# Reading a nanobody interface on a glyoxalase

The target was a glyoxalase from Actinomycetes.

Target sequence: MSVALNHTIIHSRDNRESAAFLAHVLGLSVGAEAGPFIPVETANGVTLDFATIPAESITPQHYAFLLSEEEFDEAFGKIRASGAAYYADPHGKHPGEINHNDGGRGVYFTDPAGHGMEIITRPYGYQEDGAA

Starting nanobody, numbered sequentially rather than by an antibody scheme: ELQLVESGGGLVQAGGSLTVSCAASGRTDSIQAMGWSRQAPGKERELVAVIKWFGYTRYADTVKGRFTISRDNAKNTLYLQMNSLKPEDTAMYYCAASRSPGGGFDYWGQGTQVTVSG

A model of the two together, with the target as the first chain:
């Protein structure tokens, strides 16, 4: 048996809003309310449990999602059509651009709670793979 | 430029139903949110319902469970289905849209009158 992430809590000012946002962009479904949570399940079985907390208590976090090239086209297409801001970098220095790090595509955007979201088509890798 | 035109207002009996529509034309790309606001004579304009580009909807407490906002993206048309209407729902209903992710509504229609009698 191997250790695997099973679920995590994502803080939001409105858990229905934040769940709807991320599920729409990623092509996932919003699950039924479960206690204080609105869940969104990823394809590899990890549940994102959106919880509502006071807006002033939310510390921005970073969440990255690995997508196929086709899924990236769909998600990024929704972001562009919406007019929402997106960036090639996590600090907002390259607005309106995507990156090609690790031989794939990547882009950053902000969710309704201020979290830094990222979609990528290649896992982050160390470039010295296979060197001596 | 983005233009919004409401239609479907009218006179309806208390307890009745009515659907108002809003046709969006011109620059319809990059709409972050659409919604309905209403203004009764002598009162401030009041937000009724909002729908965001990712499907999230929100309603004023006074209309929850009675009104349903929806959007047909293929037709660029916003709807407000109003059920169980009350005389206090009488107002001019305005369609509105925002292209600003954190801002209020930037674009407004001319309004359509809804009058609930009886």
């Amino acid at each position: 048996m191997s250790v695997a992430l099973n679920h995590t809590i994502i803080h939001s000012r409105d858990n229905r809003e934040s769940a709807a946002f991320l599920a729409h962009v990623l092509g996932l479904s919003v699950g039924a309310e479960a206690g204080p949570f609105i869940p969104v399940e990823t394809a590899n079985g990890v549940t994102l449990d959106f919880a509502t907390i006071p807006a002033e208590s939310i510390t921005p976090q970073h969440y990255a999602f690995l997508l196929s090239e086709e899924e990236f086209d769909e998600a990024f297409g929704k972001i562009r059509a919406s007019g929402a801001a997106y960036y090639a970098d996590p600090h907002g220095k390259h607005p309106g651009e995507i990156n090609h790090n690790d031989g794939g595509r990547g882009v950053y955007f902000t969710d309704p709670a201020g979290h830094g979201m990222e979609i990528i088509t290649r896992p982050y890798g160390y470039q010295e793979d296979g060197a001596a | 430029e983005l233009q919004l035109v409401e239609s479907g207002g009218g006179l309806v009996q208390a307890g009745g139903s009515l659907t108002v529509s809003c046709a969006a034309s011109g620059r319809t790309d990059s709409i972050q949110a659409m919604g309905w606001s209403r203004q009764a004579p002598g009162k401030e304009r009041e937000l009724v319902a909002v729908i965001k580009w990712f499907g999230y909807t929100r309603y004023a407490d006074t209309v929850k469970g009675r009104f349903t906002i929806s959007r047909d993206n293929a037709k660029n048309t916003l709807y407000l289905q109003m059920n169980s209407l009350k005389p206090e729902d009488t107002a001019m209903y305005y369609c509105a849209a925002s292209r600003s992710p954190g801002g209020g509504f930037d674009y407004w229609g001319q309004g359509t009158q809804v009058t609930v009698s009886g």

All structures and effects on binding here were computed, so they are plausible estimates rather than measurements.

## CDR2 and neighboring CDR1 positions

The first variant changed the binder's Phe54 to Tyr in CDR2, where the phenyl ring had rested against the target's helical residues Glu17, Ala20, Phe21 and His24. For this variant, the predicted strength of binding grew. Tyr54 kept those contacts and added a hydrogen bond to Glu17, while the binder's Gln32 gained one to the backbone of target Gly83. The hydroxyl probably helped by reaching a carboxylate without sacrificing the ring's fit. This variant became the current lead.

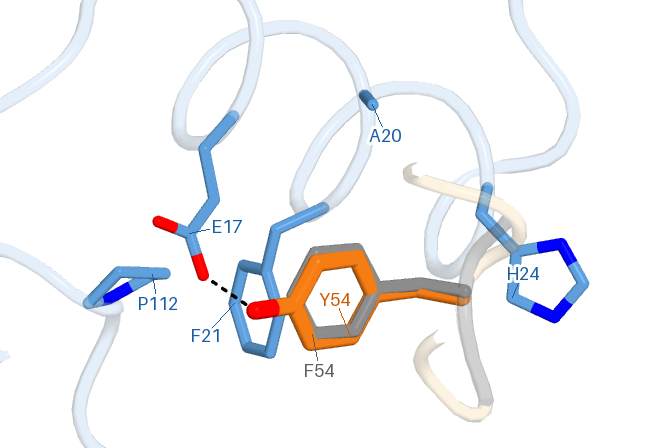
Phe54 to Tyr, with the old side chain gray, the new one orange, and target residues including Glu17, Phe21 and His24 blue. Each close-up shows one of several predicted models, with close polar atoms joined by dashes; only those that persist from model to model count as bonds in the text.

The next variant combined Ile31 to Leu in CDR1 with Tyr54 to Arg and Thr57 to Arg in CDR2. Ile31 had grazed target Ser82, Tyr54 had bonded to target Glu17, and Thr57 had no stable partner. Once these changes were made, the binder was expected to grip far more loosely than the current lead. It could not be placed reliably on the target. Losing the ring at 54 was a plausible cause, though not an isolated one.

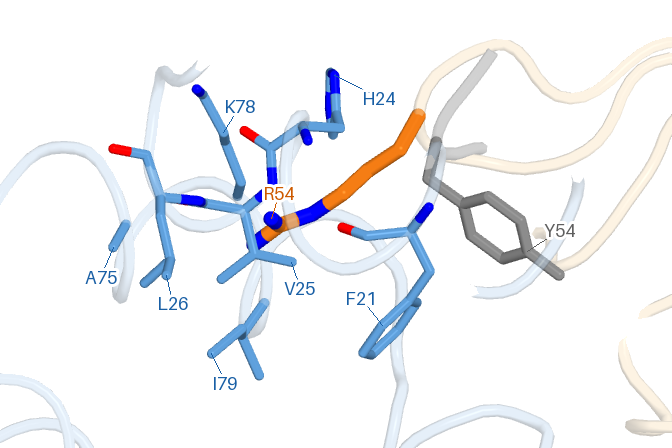
Tyr54 to Arg, overlaid on the earlier pose, near target Phe21, His24 and Lys78.

Tyr56 to Phe removed the hydroxyl from a CDR2 residue that had hydrogen-bonded to target Asp14 and lain against Asp14, Arg16 and Glu17. The prediction was a binder on par with the current lead, which was retained. Phe56 lost the bond but kept the packing, suggesting that the hydroxyl added little.

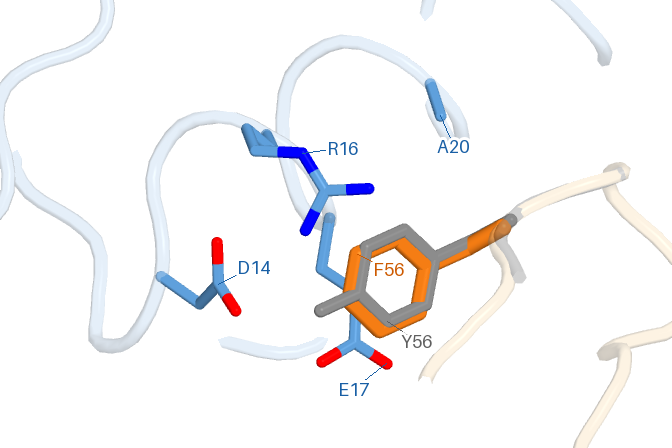
Tyr56 to Phe beside target Asp14, Arg16 and Glu17.

Tyr56 to Phe then returned alongside Ile31 to Leu and Tyr54 to Val, altering both rings around target Glu17 and the light contact with target Ser82. Modelled binding weakened sharply, and no dependable arrangement of the complex emerged. Since Phe56 alone had been tolerated, suspicion fell mainly on valine, probably too short to cover the surface that Tyr54 had occupied.

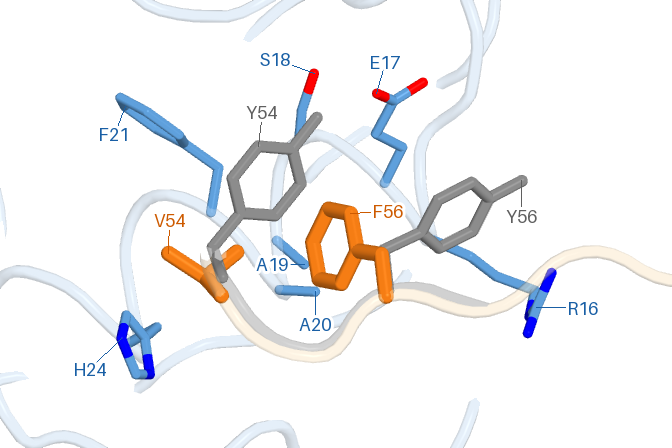
Tyr54 to Val and Tyr56 to Phe, overlaid on the earlier pose, near target Arg16, Glu17 and Phe21.

Another variant changed Gln32 to His, Trp53 to Leu and Tyr54 to Trp. Gln32 had bonded to the target backbone at Ser82 and Gly83. Trp53 had nestled against target Phe21, His24, Val25, Lys78 and Ser82, sharing Phe21 and His24 with Tyr54. The binder was predicted to hold much less tightly than the current lead, and its position became uncertain. A larger ring at 54 apparently could not compensate for a smaller side chain at 53, although any of the changes might have done the harm.

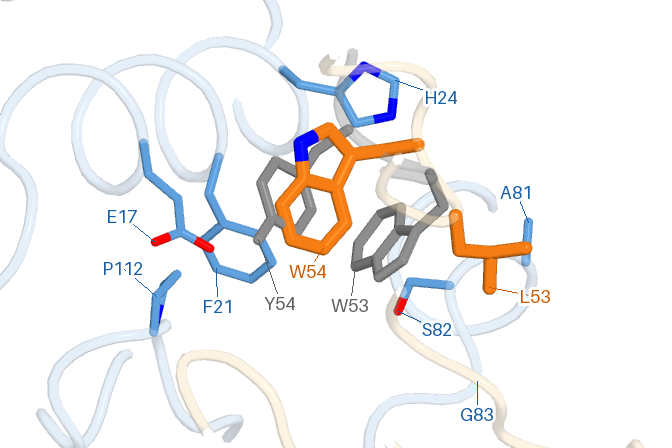
Trp53 to Leu and Tyr54 to Trp with target Phe21, His24 and Ser82.

Gln32 to Met was paired with Tyr54 to Arg, replacing the side chains that had bonded to the target's Ser82 and Gly83 backbone and to its Glu17. The computed result was a far poorer binder than the current lead, with no trustworthy placement. Methionine cannot donate glutamine's hydrogen bonds, and any attraction between arginine and Glu17 seemed insufficient to offset what was lost.

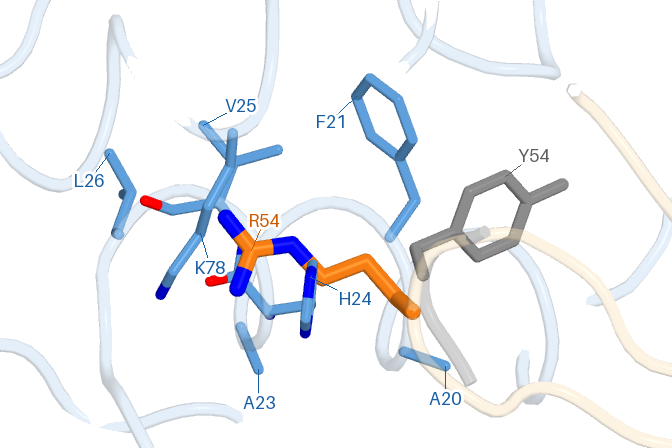
Tyr54 to Arg, overlaid on the earlier pose, near target Ala20, Phe21 and His24.

## CDR1 and the target's Ala81 to Gly83 stretch

Ser30 to Met, Ile31 to Thr and Gln32 to Ser came together in CDR1. Ser30 had shared a backbone hydrogen bond with target Ala81, Ile31 had brushed Ser82, and Gln32 had reached the backbone of Ser82 and Gly83. For this variant, predicted binding strength shrank. Met30 kept the backbone bond and leaned on Gly83, Thr31 skimmed Ala81 and Ser82, and Ser32 bonded to Ser82 through their backbones. The missing hydrogen bond to Gly83 may have contributed, since serine lacks glutamine's reach.

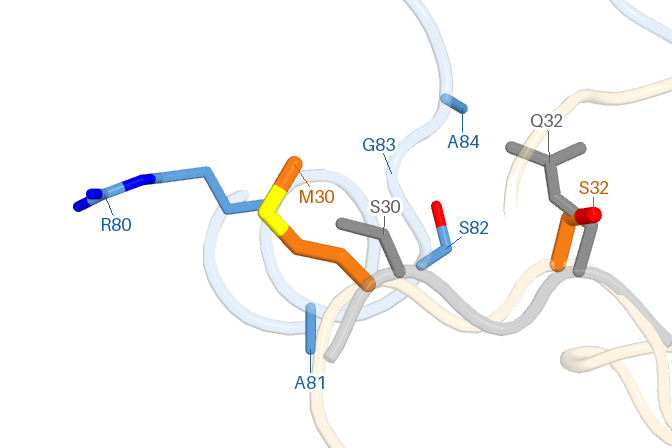
Ser30 to Met and Gln32 to Ser beside target Ala81, Ser82 and Gly83.

Asp29 to Ile and Ile31 to Gln replaced residues with glancing contacts to target Ala81 and Ser82, while Tyr54 to Ser replaced the ring beside target Phe21. With these changes, the expected grip was far looser than the current lead's. No reliable binding geometry was found. Serine offered a hydroxyl, but probably neither the length nor the surface of tyrosine; the CDR1 changes could also have mattered.

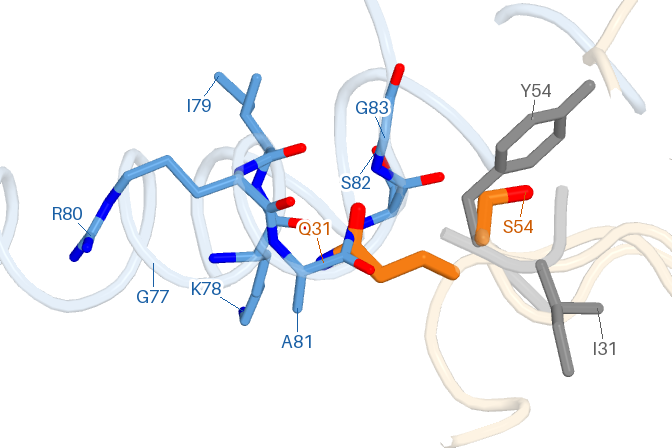
Tyr54 to Ser and Ile31 to Gln, overlaid on the earlier pose, near target Lys78, Ala81 and Ser82.

## CDR3 and the loops beside it

Thr57 to Ile in CDR2 was combined with Ser98 to Ala and Gly103 to Asp in CDR3. None of the old residues had touched the target consistently. The prediction was a better binder, and it became the current lead with all three changes. The new residues made no lasting contact either, and the binder's Gln32 lost its bond to target Ser82, so the contacts did not explain the gain.

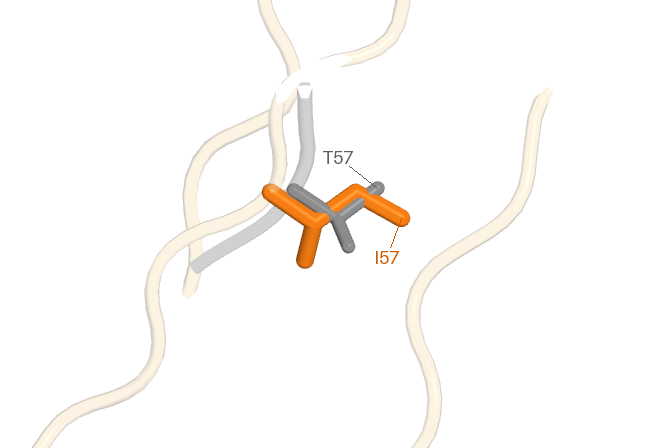
Thr57 to Ile, with no target residue close enough to draw.

Tyr54 to Asn was made alone, at the position contacting target Glu17, Ala20, Phe21 and His24. Computed binding strength fell steeply, and the binder had no well-defined position. Asparagine can donate hydrogen bonds, whereas the original phenylalanine side chain could not and had still supported an interface. The ring therefore seemed more important here than a polar group.

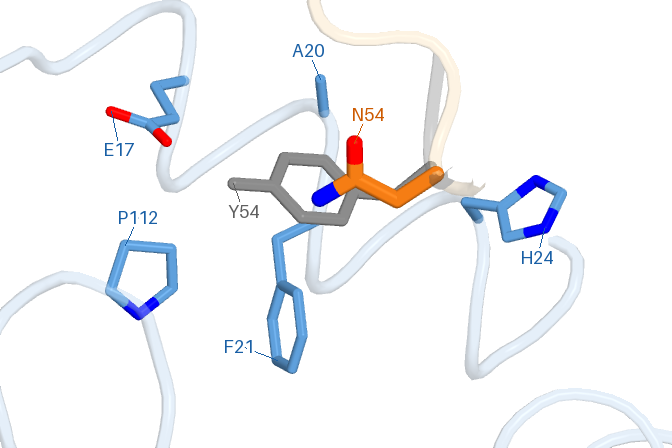
Tyr54 to Asn, overlaid on the earlier pose, near target Glu17, Phe21 and His24.

Ala33 to Ser in CDR1 and Ser100 to Arg in CDR3 altered positions without regular target partners. Once both were made, the binder was predicted to grip more tightly, and the pair was carried forward in the current lead. Neither new residue engaged the target steadily, and the backbone bond between binder Ser30 and target Ala81 disappeared. Again, the contacts left the improvement unexplained.

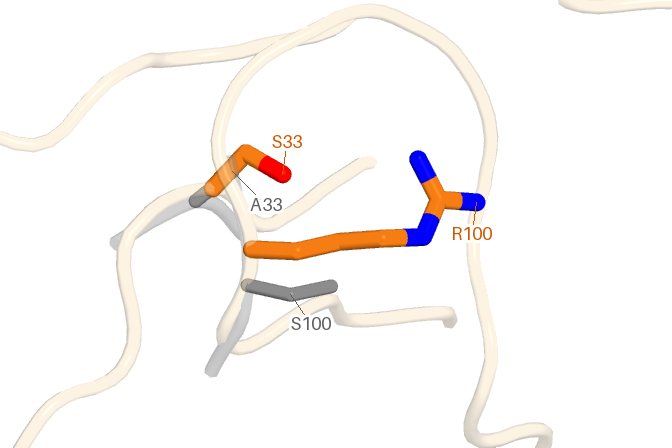
Ala33 to Ser and Ser100 to Arg, with no target residue near enough to show.

Next came Ser30 to Arg, Gly102 to Leu and Asp103 to Ser. Ser30 had only skimmed target Ala81, Ser82 and Gly83, and the CDR3 pair had no persistent contacts. This was modelled as a much poorer binder than the current lead. Yet Arg30 restored the backbone bond to Ala81 and lay against Gly83, and binder Gln32 regained its bond to Ser82. Those added contacts did not account for the loss; an altered CDR3 shape was one possibility.

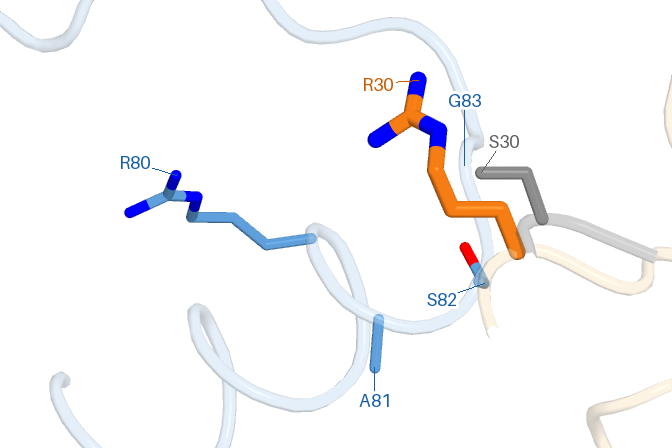
Ser30 to Arg beside target Ala81, Ser82 and Gly83.

## The aromatic patch and its surroundings

Ile31 to Ser accompanied Trp53 to His and Tyr56 to Asp. Ile31 had grazed target Ser82, Trp53 had spanned the helical surface around target Phe21 and Lys78, and Tyr56 had covered target Asp14, Arg16 and Glu17. Predicted binding strength dropped greatly, leaving no credible placement. Histidine probably filled less of the tryptophan's site, and aspartate may have been repelled by Asp14 and Glu17, but their effects were not separated.

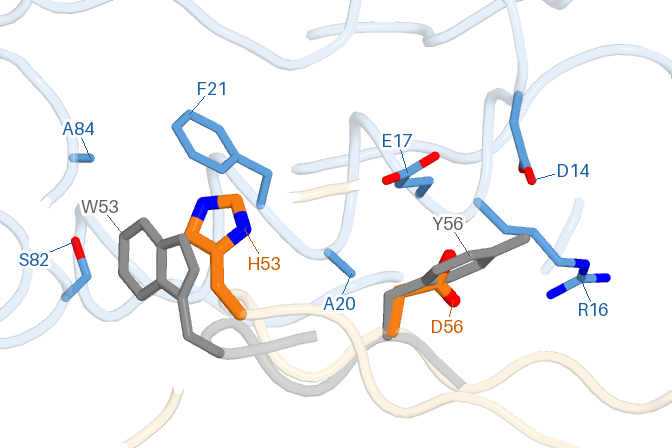
Trp53 to His and Tyr56 to Asp, overlaid on the earlier pose, near target Asp14, Glu17 and Phe21.

Tyr54 to Gln was paired with Gly102 to Tyr. In the current lead, Tyr54 contacted target Glu17, Phe21 and His24, while Gly102 had no steady partner. After these changes, the binder was expected to hold far more loosely, and its orientation was unresolved. This echoed the asparagine result, suggesting that a longer amide was no substitute for the ring either, although Tyr102 could have shared the blame.

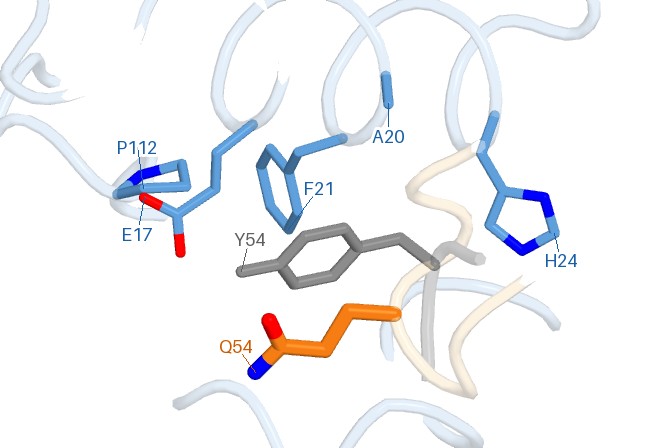
Tyr54 to Gln with target Glu17, Phe21 and His24.

Met34 to Val in CDR1 and Gly104 to Asn in CDR3 replaced residues lacking consistent target contact. The variant was predicted to be roughly level with the current lead and was not carried forward. Neither replacement gained a stable partner, consistent with both lying outside the binding surface.

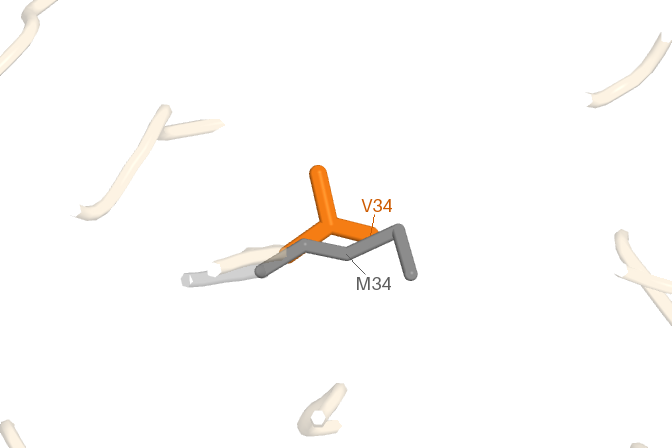
Met34 to Val, with no target residue within drawing range.

## Around the target's Glu17

Ser30 to Thr, Lys52 to Arg and Asp103 to Ser were made together. Lys52, in CDR2, had formed a salt bridge with target Glu17, Ser30 had brushed target Ala81 through Gly83, and Asp103 had no regular contact. For this variant, computed binding strength shrank markedly, and the complex had no dependable structure. Arginine preserved the charge, but its bulkier tip may have fitted poorly. However, Asp103 to Ser had also appeared in an earlier large loss, so the cause stayed open.

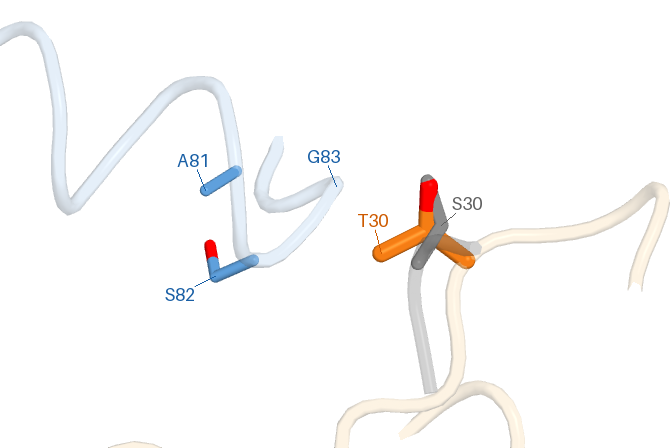
Ser30 to Thr beside target Ala81, Ser82 and Gly83.

Lys52 to Tyr, on its own, put a neutral ring in place of the charged partner of target Glu17. The modelled grip was far looser than the current lead's. Tyr52 made only faint contact with Glu17. The binder's Arg58 formed salt bridges to target Asp14 and Glu17, and its Gln32 bonded to the backbone of target Gly83, without making up the difference. The position of the positive charge therefore seemed to matter.

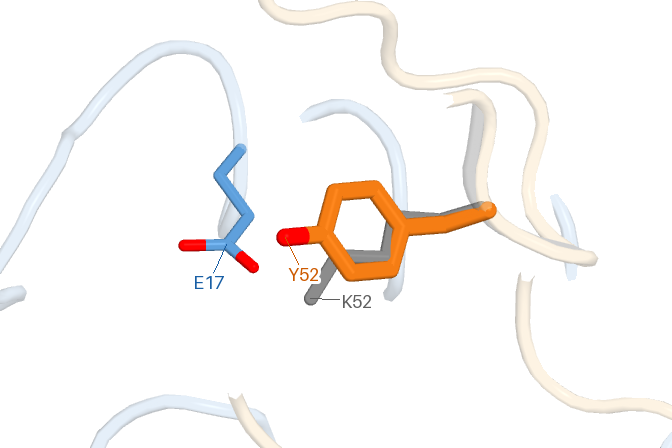
Lys52 to Tyr beside target Glu17.

Ser30 to Gln, Tyr54 to Leu and Tyr56 to Asn altered the light contact near target Ala81 and the rings bonded to target Glu17 and Asp14. The prediction was a far poorer binder than the current lead, one that could not be positioned with confidence. Leucine kept some hydrophobic bulk and asparagine could still hydrogen-bond, but presumably neither reproduced a broad, flat ring.

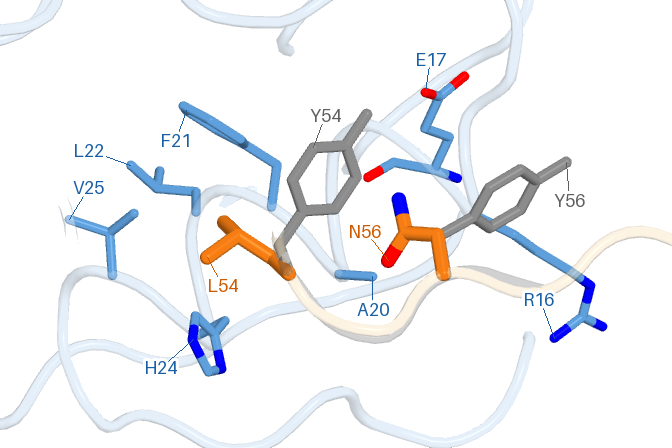
Tyr54 to Leu and Tyr56 to Asn, overlaid on the earlier pose, near target Arg16, Glu17 and Phe21.

## The whole interface

The best design carried Phe54 to Tyr, Thr57 to Ile, Ser98 to Ala, Gly103 to Asp, Ala33 to Ser and Ser100 to Arg. It was predicted to bind far better than the starting nanobody, through a confidently modelled interface.

Final sequence: ELQLVESGGGLVQAGGSLTVSCAASGRTDSIQSMGWSRQAPGKERELVAVIKWYGYIRYADTVKGRFTISRDNAKNTLYLQMNSLKPEDTAMYYCAAARRPGDGFDYWGQGTQVTVSG

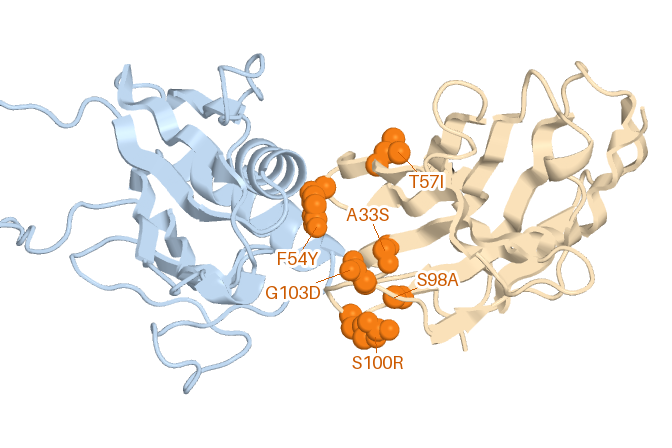
The final complex, with the target pale blue, the binder pale orange, and side chains that differ from the start as orange spheres.

The predictions favored an interface carried by CDR2. At binder position 52, they favored lysine, paired with target Glu17. At 53, they favored a broad tryptophan against target Phe21, His24, Val25, Lys78 and Ser82, although it was never replaced alone. At 54, tyrosine did best, laying its ring against target Phe21 and His24 while bonding to Glu17. At 56, either tyrosine or phenylalanine suited the surface formed by target Asp14, Arg16 and Glu17.

The predictions argued most directly against giving up the ring at 54 or the lysine at 52. Smaller residues at 53, nonaromatic residues at 56 and serine at 103 also looked unfavorable, though only in combined changes. Extra CDR1 contacts were no guarantee of stronger predicted binding, whereas some grouped changes away from the interface helped while the CDR2 contact residues stayed in place.